How does a small antibody grip a surface where lysines and arginine sit among aromatic rings? The charged groups need polar partners, the rings offer greasy faces to pack against, and a binder has to accommodate both at close quarters. The target here is a DUF3788 family protein from a Christensenellaceae bacterium, possibly just one domain of it, and the binder is a nanobody.

Target sequence: MEKQLTDSAIYPDSSVIKQALGRHYEWYEKFMAGVSEKGLSAEWRYYNDSKSWLCKVVQKKKTVCWLSVWDTGLMLTFYFTEKTIEGINQLNI

Starting nanobody: QVQLVESGGGLVQPGRSLRLSCAASGYTISDDEVAWYRQAPGKQRELVASIDAVGMTSYADSVKGRFTISRDNGKNTVYLQMNSLKPEDTAVYYCNVVEEDYWGQGTQVTVSS

Here is the predicted structure of the unmutated complex.
Amino acid sequence: MEKQLTDSAIYPDSSVIKQALGRHYEWYEKFMAGVSEKGLSAEWRYYNDSKSWLCKVVQKKKTVCWLSVWDTGLMLTFYFTEKTIEGINQLNI
Amino acid sequence: QVQLVESGGGLVQPGRSLRLSCAASGYTISDDEVAWYRQAPGKQRELVASIDAVGMTSYADSVKGRFTISRDNGKNTVYLQMNSLKPEDTAVYYCNVVEEDYWGQGTQVTVSS
């Protein structure tokens, strides 16, 4: 299991993400469509701590979760506060 | 009343360091993403660095490796350590509590020989 999107100079547009995910790219597309349908927003940002690009999913300027890309698929990371719980519930997870 | 007060700016020579502070009062910032922005004359304001509630950090490419954002929740304060300063770092630096869109008044940083 190897983390992808580790070059800060290469913005993860759809072609970069598809190349990194291969057959798992369909799951990324479904996830992003769901984010959009639920009125959430998504922003790719390079995080120093992970040394990788993560997709920050936001509700009303609050980070709900991060999406990380691995050679084996996608991983969602959440942190739970009263400020984030509504957004997490909106993702129906 | 919420107030963000930036401090630590000044005039320094290239290659020197400054440490900016953003002290919050009237609002506890421990659960918030806090960001530093800067704006040079005639330019758009740009994101410099951010730190979220769990301590994850992000930096603009132009400052990566030279600037370090940190927080001290016990002092309700966020810092920006700016090393190896260059003339292009000259700007007014602003602290922003992202969730609430609170801003400070800014502190001037001038890097000039």

Every structure and binding outcome here comes from computation, not from an experiment. Residues are numbered sequentially along each chain, not by an antibody scheme. Each step edits the parent, the best design so far. Edited residues belong to the binder, and the partners they touch belong to the target.

## Step 1: Ser58Arg

Problem: Ser58, in CDR2, rests against the target's Arg45 and hydrogen-bonds to the Tyr46 backbone. Is Ser58Arg predicted to bind more strongly than the parent, or more weakly?

Solution: More weakly, so the parent stays. The variant has no reliable modelled pose. A long, positive side chain may be awkward beside Arg45, but there are no contacts to confirm that.

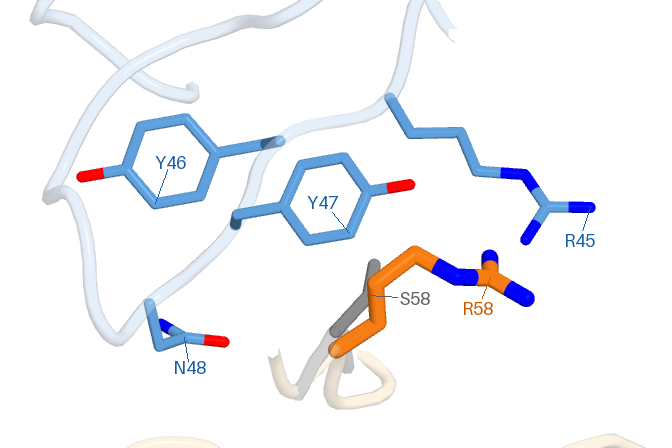
Ser58Arg near target Arg45, Tyr46, Tyr47 and Asn48, with the old side chain gray, the new one orange and target residues blue. Each close-up shows one of several predicted models, with close polar atoms joined by dashes; the discussion ignores those that don't recur across predictions.

## Step 2: Tyr27Leu and Tyr59Trp

Problem: Tyr27, in CDR1, hydrogen-bonds to the target's Lys83, and Tyr59, in CDR2, leans on Asn48. Is the Tyr27Leu, Tyr59Trp variant predicted to be the better binder?

Solution: No, comparable, and neither edit is kept. Leu27 has no steady partner, while Trp59 still leans on Asn48. The binder's Asp61 and Lys64 gain hydrogen bonds to target Ser8, perhaps offsetting those lost by its Thr57 and Ser58.

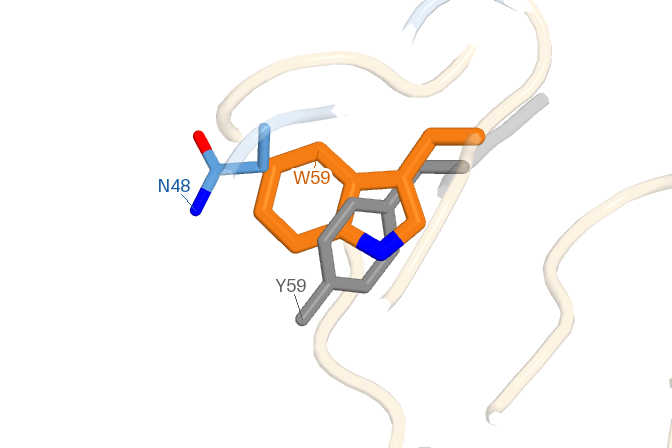
Tyr59Trp beside target Asn48.

## Step 3: Asp52Glu

Problem: Asp52, in CDR2, only grazes the target's Tyr47 and Trp66. What is Asp52Glu likely to do to binding?

Solution: Likely enhance it greatly, and this variant becomes the parent. Glu52 forms salt bridges with Arg45 and Lys56, hydrogen-bonds to Tyr47, and lies against Tyr47 and Trp66. The charge is unchanged, so the gain probably comes from reach: an extra methylene carries the carboxylate to its positive partners.

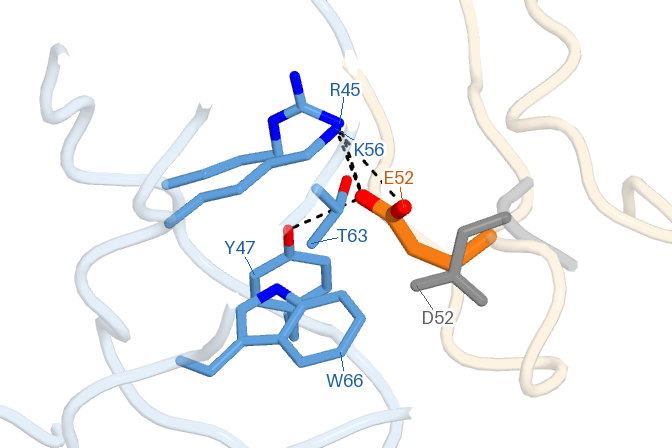
Asp52Glu among target Arg45, Tyr47, Lys56, Thr63 and Trp66.

## Step 4: Met56Leu

Problem: Met56, in CDR2, nestles against the target's Tyr47, Leu54 and Trp66. Does Met56Leu give a stronger predicted binder, or a weaker one?

Solution: Neither, so methionine stays. Leu56 keeps Tyr47 and trades the other partners for Asp49. Either hydrophobic side chain seems to cover this patch adequately.

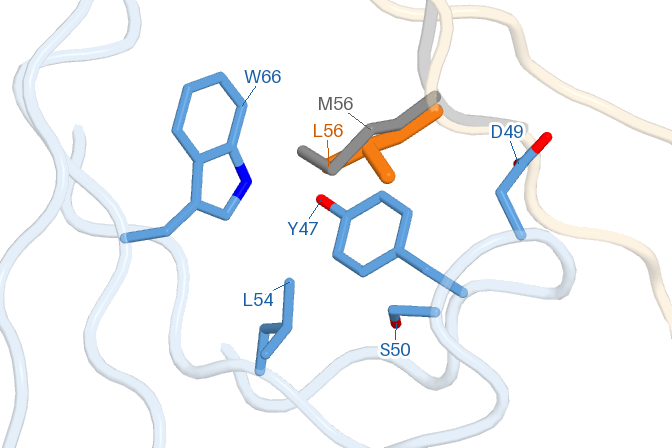
Met56Leu with target Tyr47, Asp49, Ser50, Leu54 and Trp66.

## Step 5: Ser58Arg with Glu52 present

Problem: Ser58 still touches the target's Arg45 and the Tyr46 backbone. Is Ser58Arg predicted to be the better binder in this parent?

Solution: No, comparable, and it is not kept. Arg58 packs against Arg45 and Tyr47 but brings like charges together, and the binder's Ser50 loses its bond to Arg45. Glu52 may anchor the interface well enough to tolerate an edit that was costly before.

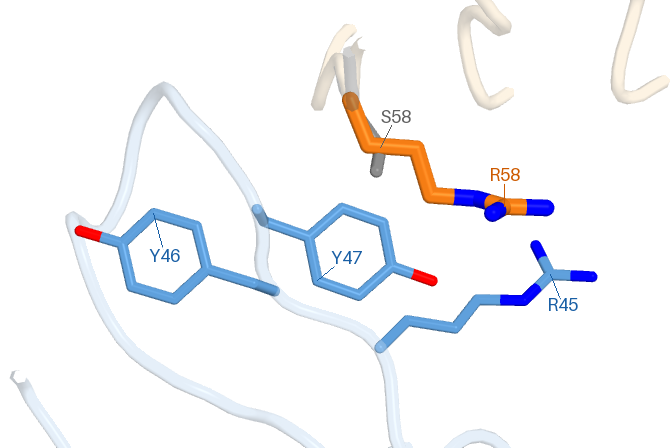
Ser58Arg beside target Arg45, Tyr46 and Tyr47.

## Step 6: Asp31Leu

Problem: Asp31, in CDR1, sits against the target's Thr81. What is Asp31Leu likely to do to binding?

Solution: Likely nothing, so the parent stands. Leu31 touches Lys83 instead, and the binder's Glu99 and Glu100 form salt bridges with that lysine. These contacts bring no clear net benefit in this parent.

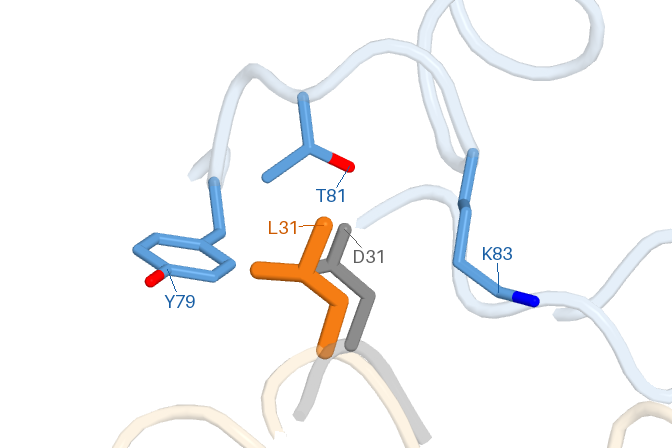
Asp31Leu near target Tyr79, Thr81 and Lys83.

## Step 7: Ser50Lys

Problem: The binder's Ser50, in CDR2, hydrogen-bonds to the target's Arg45. Should we expect Ser50Lys to bind more strongly or more weakly?

Solution: More weakly, and the edit is dropped. Lys50 puts a positive charge close to Arg45, and the binder's Ser58 loses its bond to the Tyr46 backbone. Repulsion in place of a hydrogen bond is the likely cost.

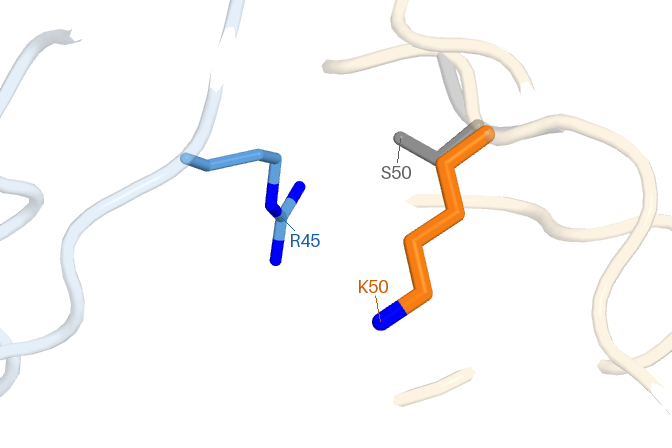
Ser50Lys beside target Arg45.

## Step 8: Thr57Trp and Ser58Trp

Problem: Thr57, in CDR2, pairs backbone to backbone with the target's Asn48 and hydrogen-bonds to Asp49. Ser58 contacts Arg45 and Tyr46. Is the Thr57Trp, Ser58Trp variant predicted to be better?

Solution: No, far worse, and both edits are discarded. Trp57 keeps the backbone bonds but loses the side-chain bond to Asp49, while Trp58 merely brushes Tyr46 and Asn48. The rings probably fit poorly where small hydroxyls served, though the blame cannot be divided between them.

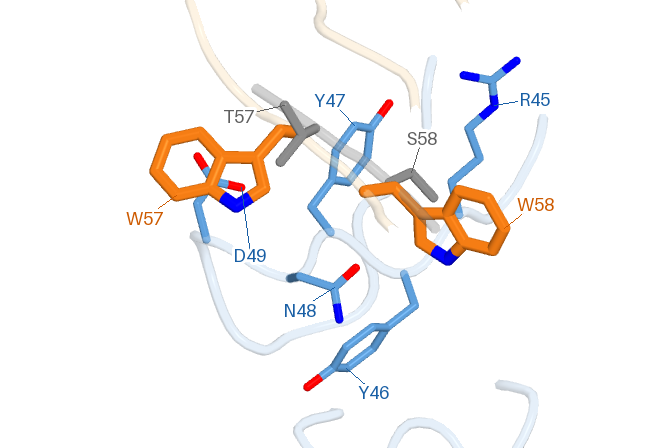
Thr57Trp and Ser58Trp along target Arg45, Tyr46, Tyr47, Asn48 and Asp49.

## Step 9: Asp31Glu

Problem: The parent's Asp31 lies against the target's Thr81. What is Asp31Glu likely to do to binding?

Solution: Likely nothing, so it is not kept. Glu31 rests on the same threonine. Extra length probably adds little because this carboxylate finds no positive partner.

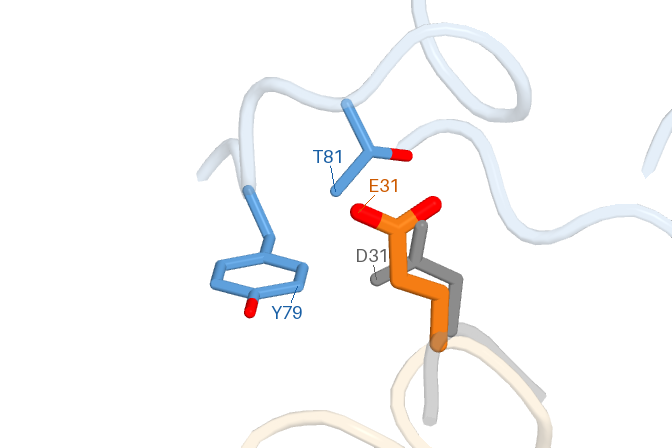
Asp31Glu near target Tyr79 and Thr81.

## Step 10: Asp31Thr

Problem: Asp31 again starts against the target's Thr81. Is Asp31Thr a stronger predicted binder, or a weaker one?

Solution: Neither, and the parent is unchanged. Thr31 hydrogen-bonds to Lys83 instead. In this parent, the position seems indifferent to acidic, polar or greasy side chains.

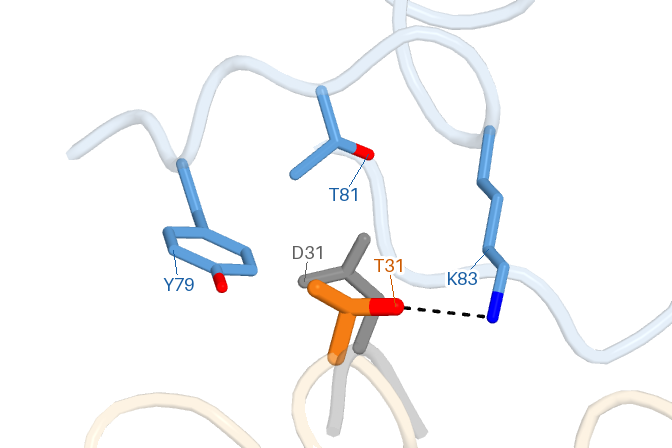
Asp31Thr near target Tyr79, Thr81 and Lys83.

## Step 11: Glu33Gly

Problem: Glu33, in CDR1, forms salt bridges with the target's Arg45 and Lys56. Is Glu33Gly predicted to be the better binder?

Solution: No, worse, so glutamate stays. Gly33 makes no lasting contact. The binder's Glu52 engages the same positive pair, but apparently cannot make up for the missing acid.

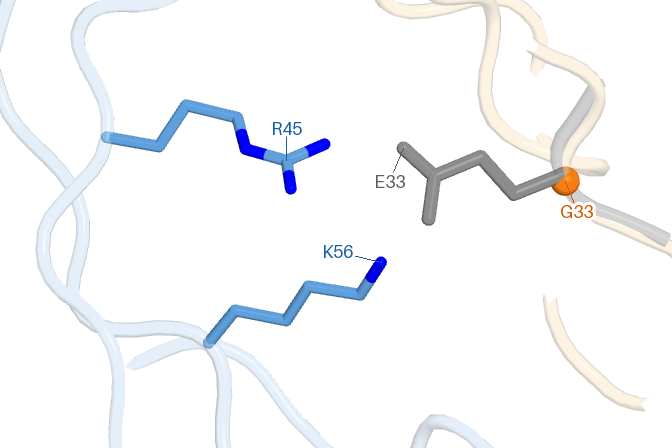
Glu33Gly facing target Arg45 and Lys56.

## Step 12: Ala53Phe and Tyr59Ser

Problem: In CDR2, Ala53 hardly reaches the target's Tyr79, and Tyr59 leans on Asn48. What are Ala53Phe and Tyr59Ser together likely to do to binding?

Solution: Likely enhance it, and both enter the new parent. Phe53 packs against Thr63, Tyr79, Thr81 and Thr84, while Ser59 and the binder's Thr57 gain hydrogen bonds to Asn48. Better filling and added polar bonds could both help, and neither edit is tested alone.

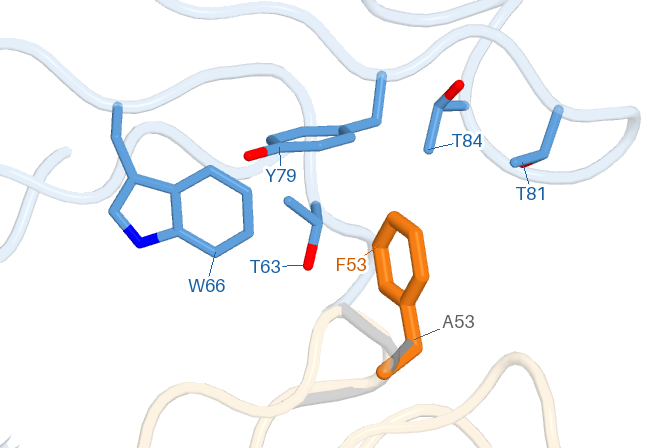
Ala53Phe among target Thr63, Trp66, Tyr79, Thr81 and Thr84.

## Step 13: Asp31Leu with Phe53 and Ser59 present

Problem: Asp31 now rests against the target's Lys83. Is Asp31Leu expected to bind more strongly than this parent, or more weakly?

Solution: More strongly, and it becomes the parent. Leu31 spreads across Thr81, Glu82 and Lys83, and the binder's Glu100 gains a salt bridge to Lys83. The same edit was neutral earlier. Phe53, which also touches Thr81, may now help seat the leucine.

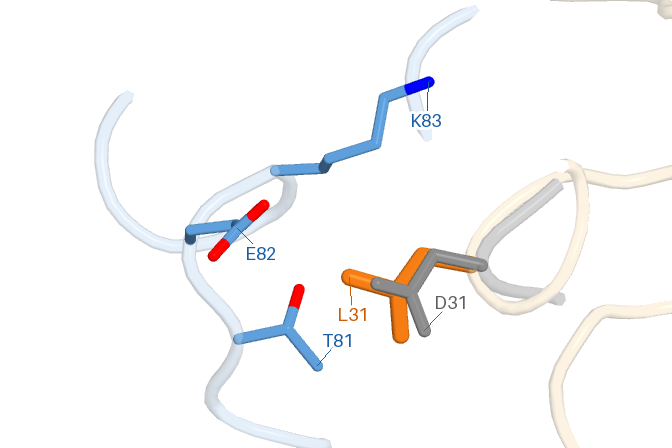
Asp31Leu against target Thr81, Glu82 and Lys83.

## Step 14: Leu31Asp and Glu52Asp

Problem: Leu31 covers the target's Thr81, Glu82 and Lys83. Glu52 bridges Arg45 and Lys56 and contacts Tyr47 and Trp66. Is the Leu31Asp, Glu52Asp variant predicted to be better?

Solution: No, far worse, so the parent holds. Asp31 touches only Lys83, Asp52 only Trp66, and the binder's Phe53 slips off Thr63 and Thr81. Each edit undoes an earlier gain, so both probably contribute.

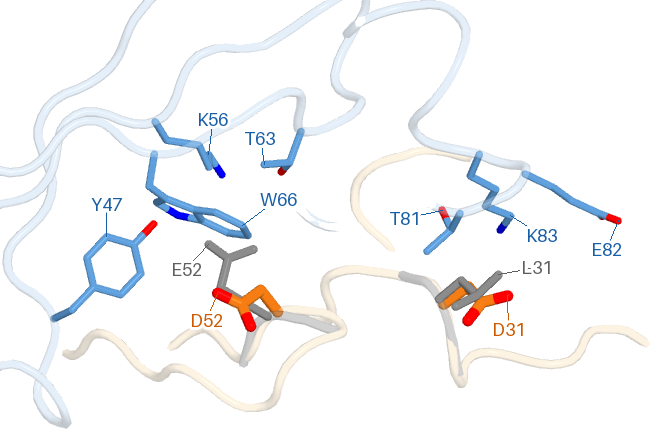
Glu52Asp and Leu31Asp with target Tyr47, Lys56, Thr63, Trp66, Thr81, Glu82 and Lys83.

## Step 15: Glu52Tyr and Ser59Thr

Problem: Glu52 pairs with the target's Arg45 and Lys56 beside Tyr47 and Trp66, and Ser59 hydrogen-bonds to Asn48. What are Glu52Tyr and Ser59Thr likely to do to binding?

Solution: Likely diminish it greatly, and neither is kept. Thr59 preserves the Asn48 bond. Tyr52 packs against Thr63 and Trp66 but cannot form salt bridges, and the binder's Leu31 loses Thr81 and Glu82. The missing charge is the likelier cause, though the edits are not separated.

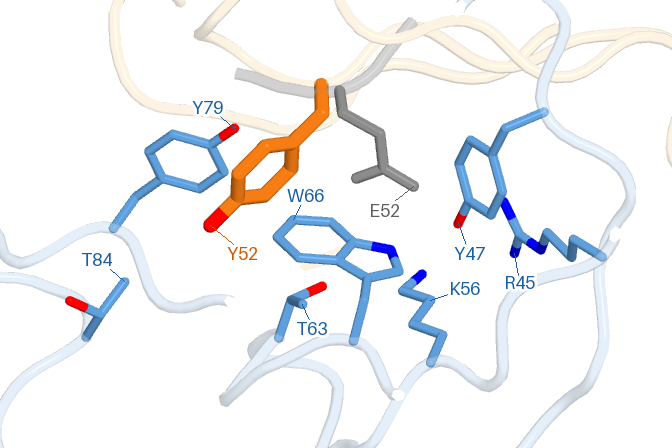
Glu52Tyr among target Arg45, Tyr47, Lys56, Thr63, Trp66, Tyr79 and Thr84.

## Step 16: Ser58Tyr

Problem: Ser58 retains its contact with the target's Arg45 and its bond to the Tyr46 backbone. Is Ser58Tyr a stronger predicted binder, or a weaker one?

Solution: A weaker one, so serine stays. Tyr58 only skims Arg45, Tyr46, Tyr47 and Asn48. It seems to give up a hydrogen bond without gaining firm packing in return.

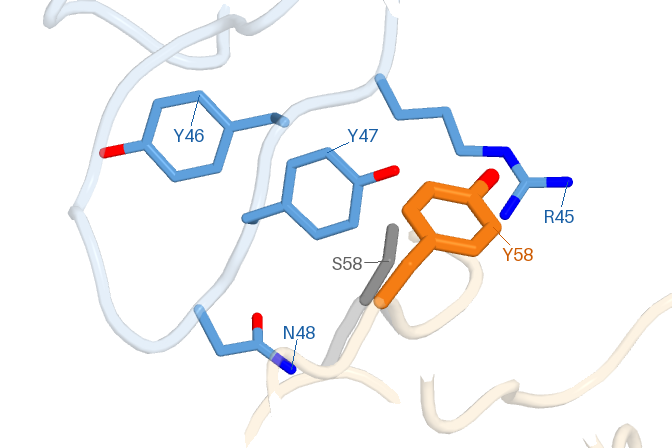
Ser58Tyr near target Arg45, Tyr46, Tyr47 and Asn48.

## What this target wants

The best design comes from step 13 and carries Asp31Leu, Asp52Glu, Ala53Phe and Tyr59Ser. It is predicted to bind far better than the start, with a confidently modelled interface.

Final nanobody: QVQLVESGGGLVQPGRSLRLSCAASGYTISLDEVAWYRQAPGKQRELVASIEFVGMTSSADSVKGRFTISRDNGKNTVYLQMNSLKPEDTAVYYCNVVEEDYWGQGTQVTVSS

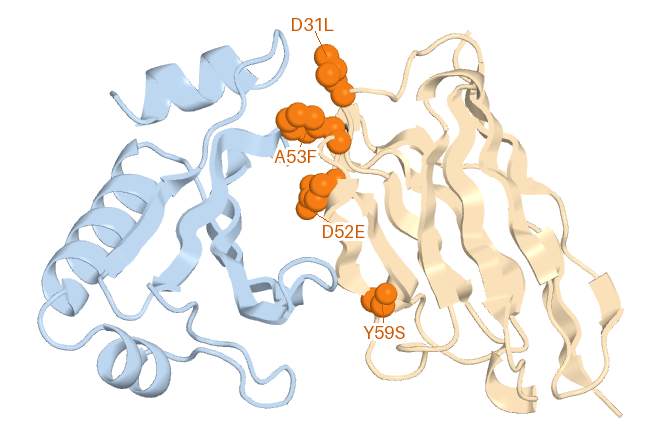
The final complex, with the target pale blue, the binder pale orange and side chains that differ from the start as orange spheres.

Above all, the predictions favor acids that reach the target's Arg45 and Lys56: glutamate at binder positions 33 and 52. Around the target's Thr81, they favor hydrophobic cover from Phe53 and Leu31, although Phe53 is introduced only alongside Ser59, and leucine helps only once that pair is present. Methionine or leucine serves at binder position 56, against target Tyr47.

Along the target's stretch from Arg45 to Asp49, the models favor small hydroxyl side chains at binder positions 50, 57 and 58, with 59 more tolerant of size. The binder's Tyr27, Asp32, Glu99 and Glu100 surround target Lys83, though their individual worth is untested.

The predictions argue against removing the acid at binder position 33, shortening or replacing the one at 52, and putting bulky rings at 58. Positive charge beside the target's Arg45 is also best avoided, since it is at most tolerated.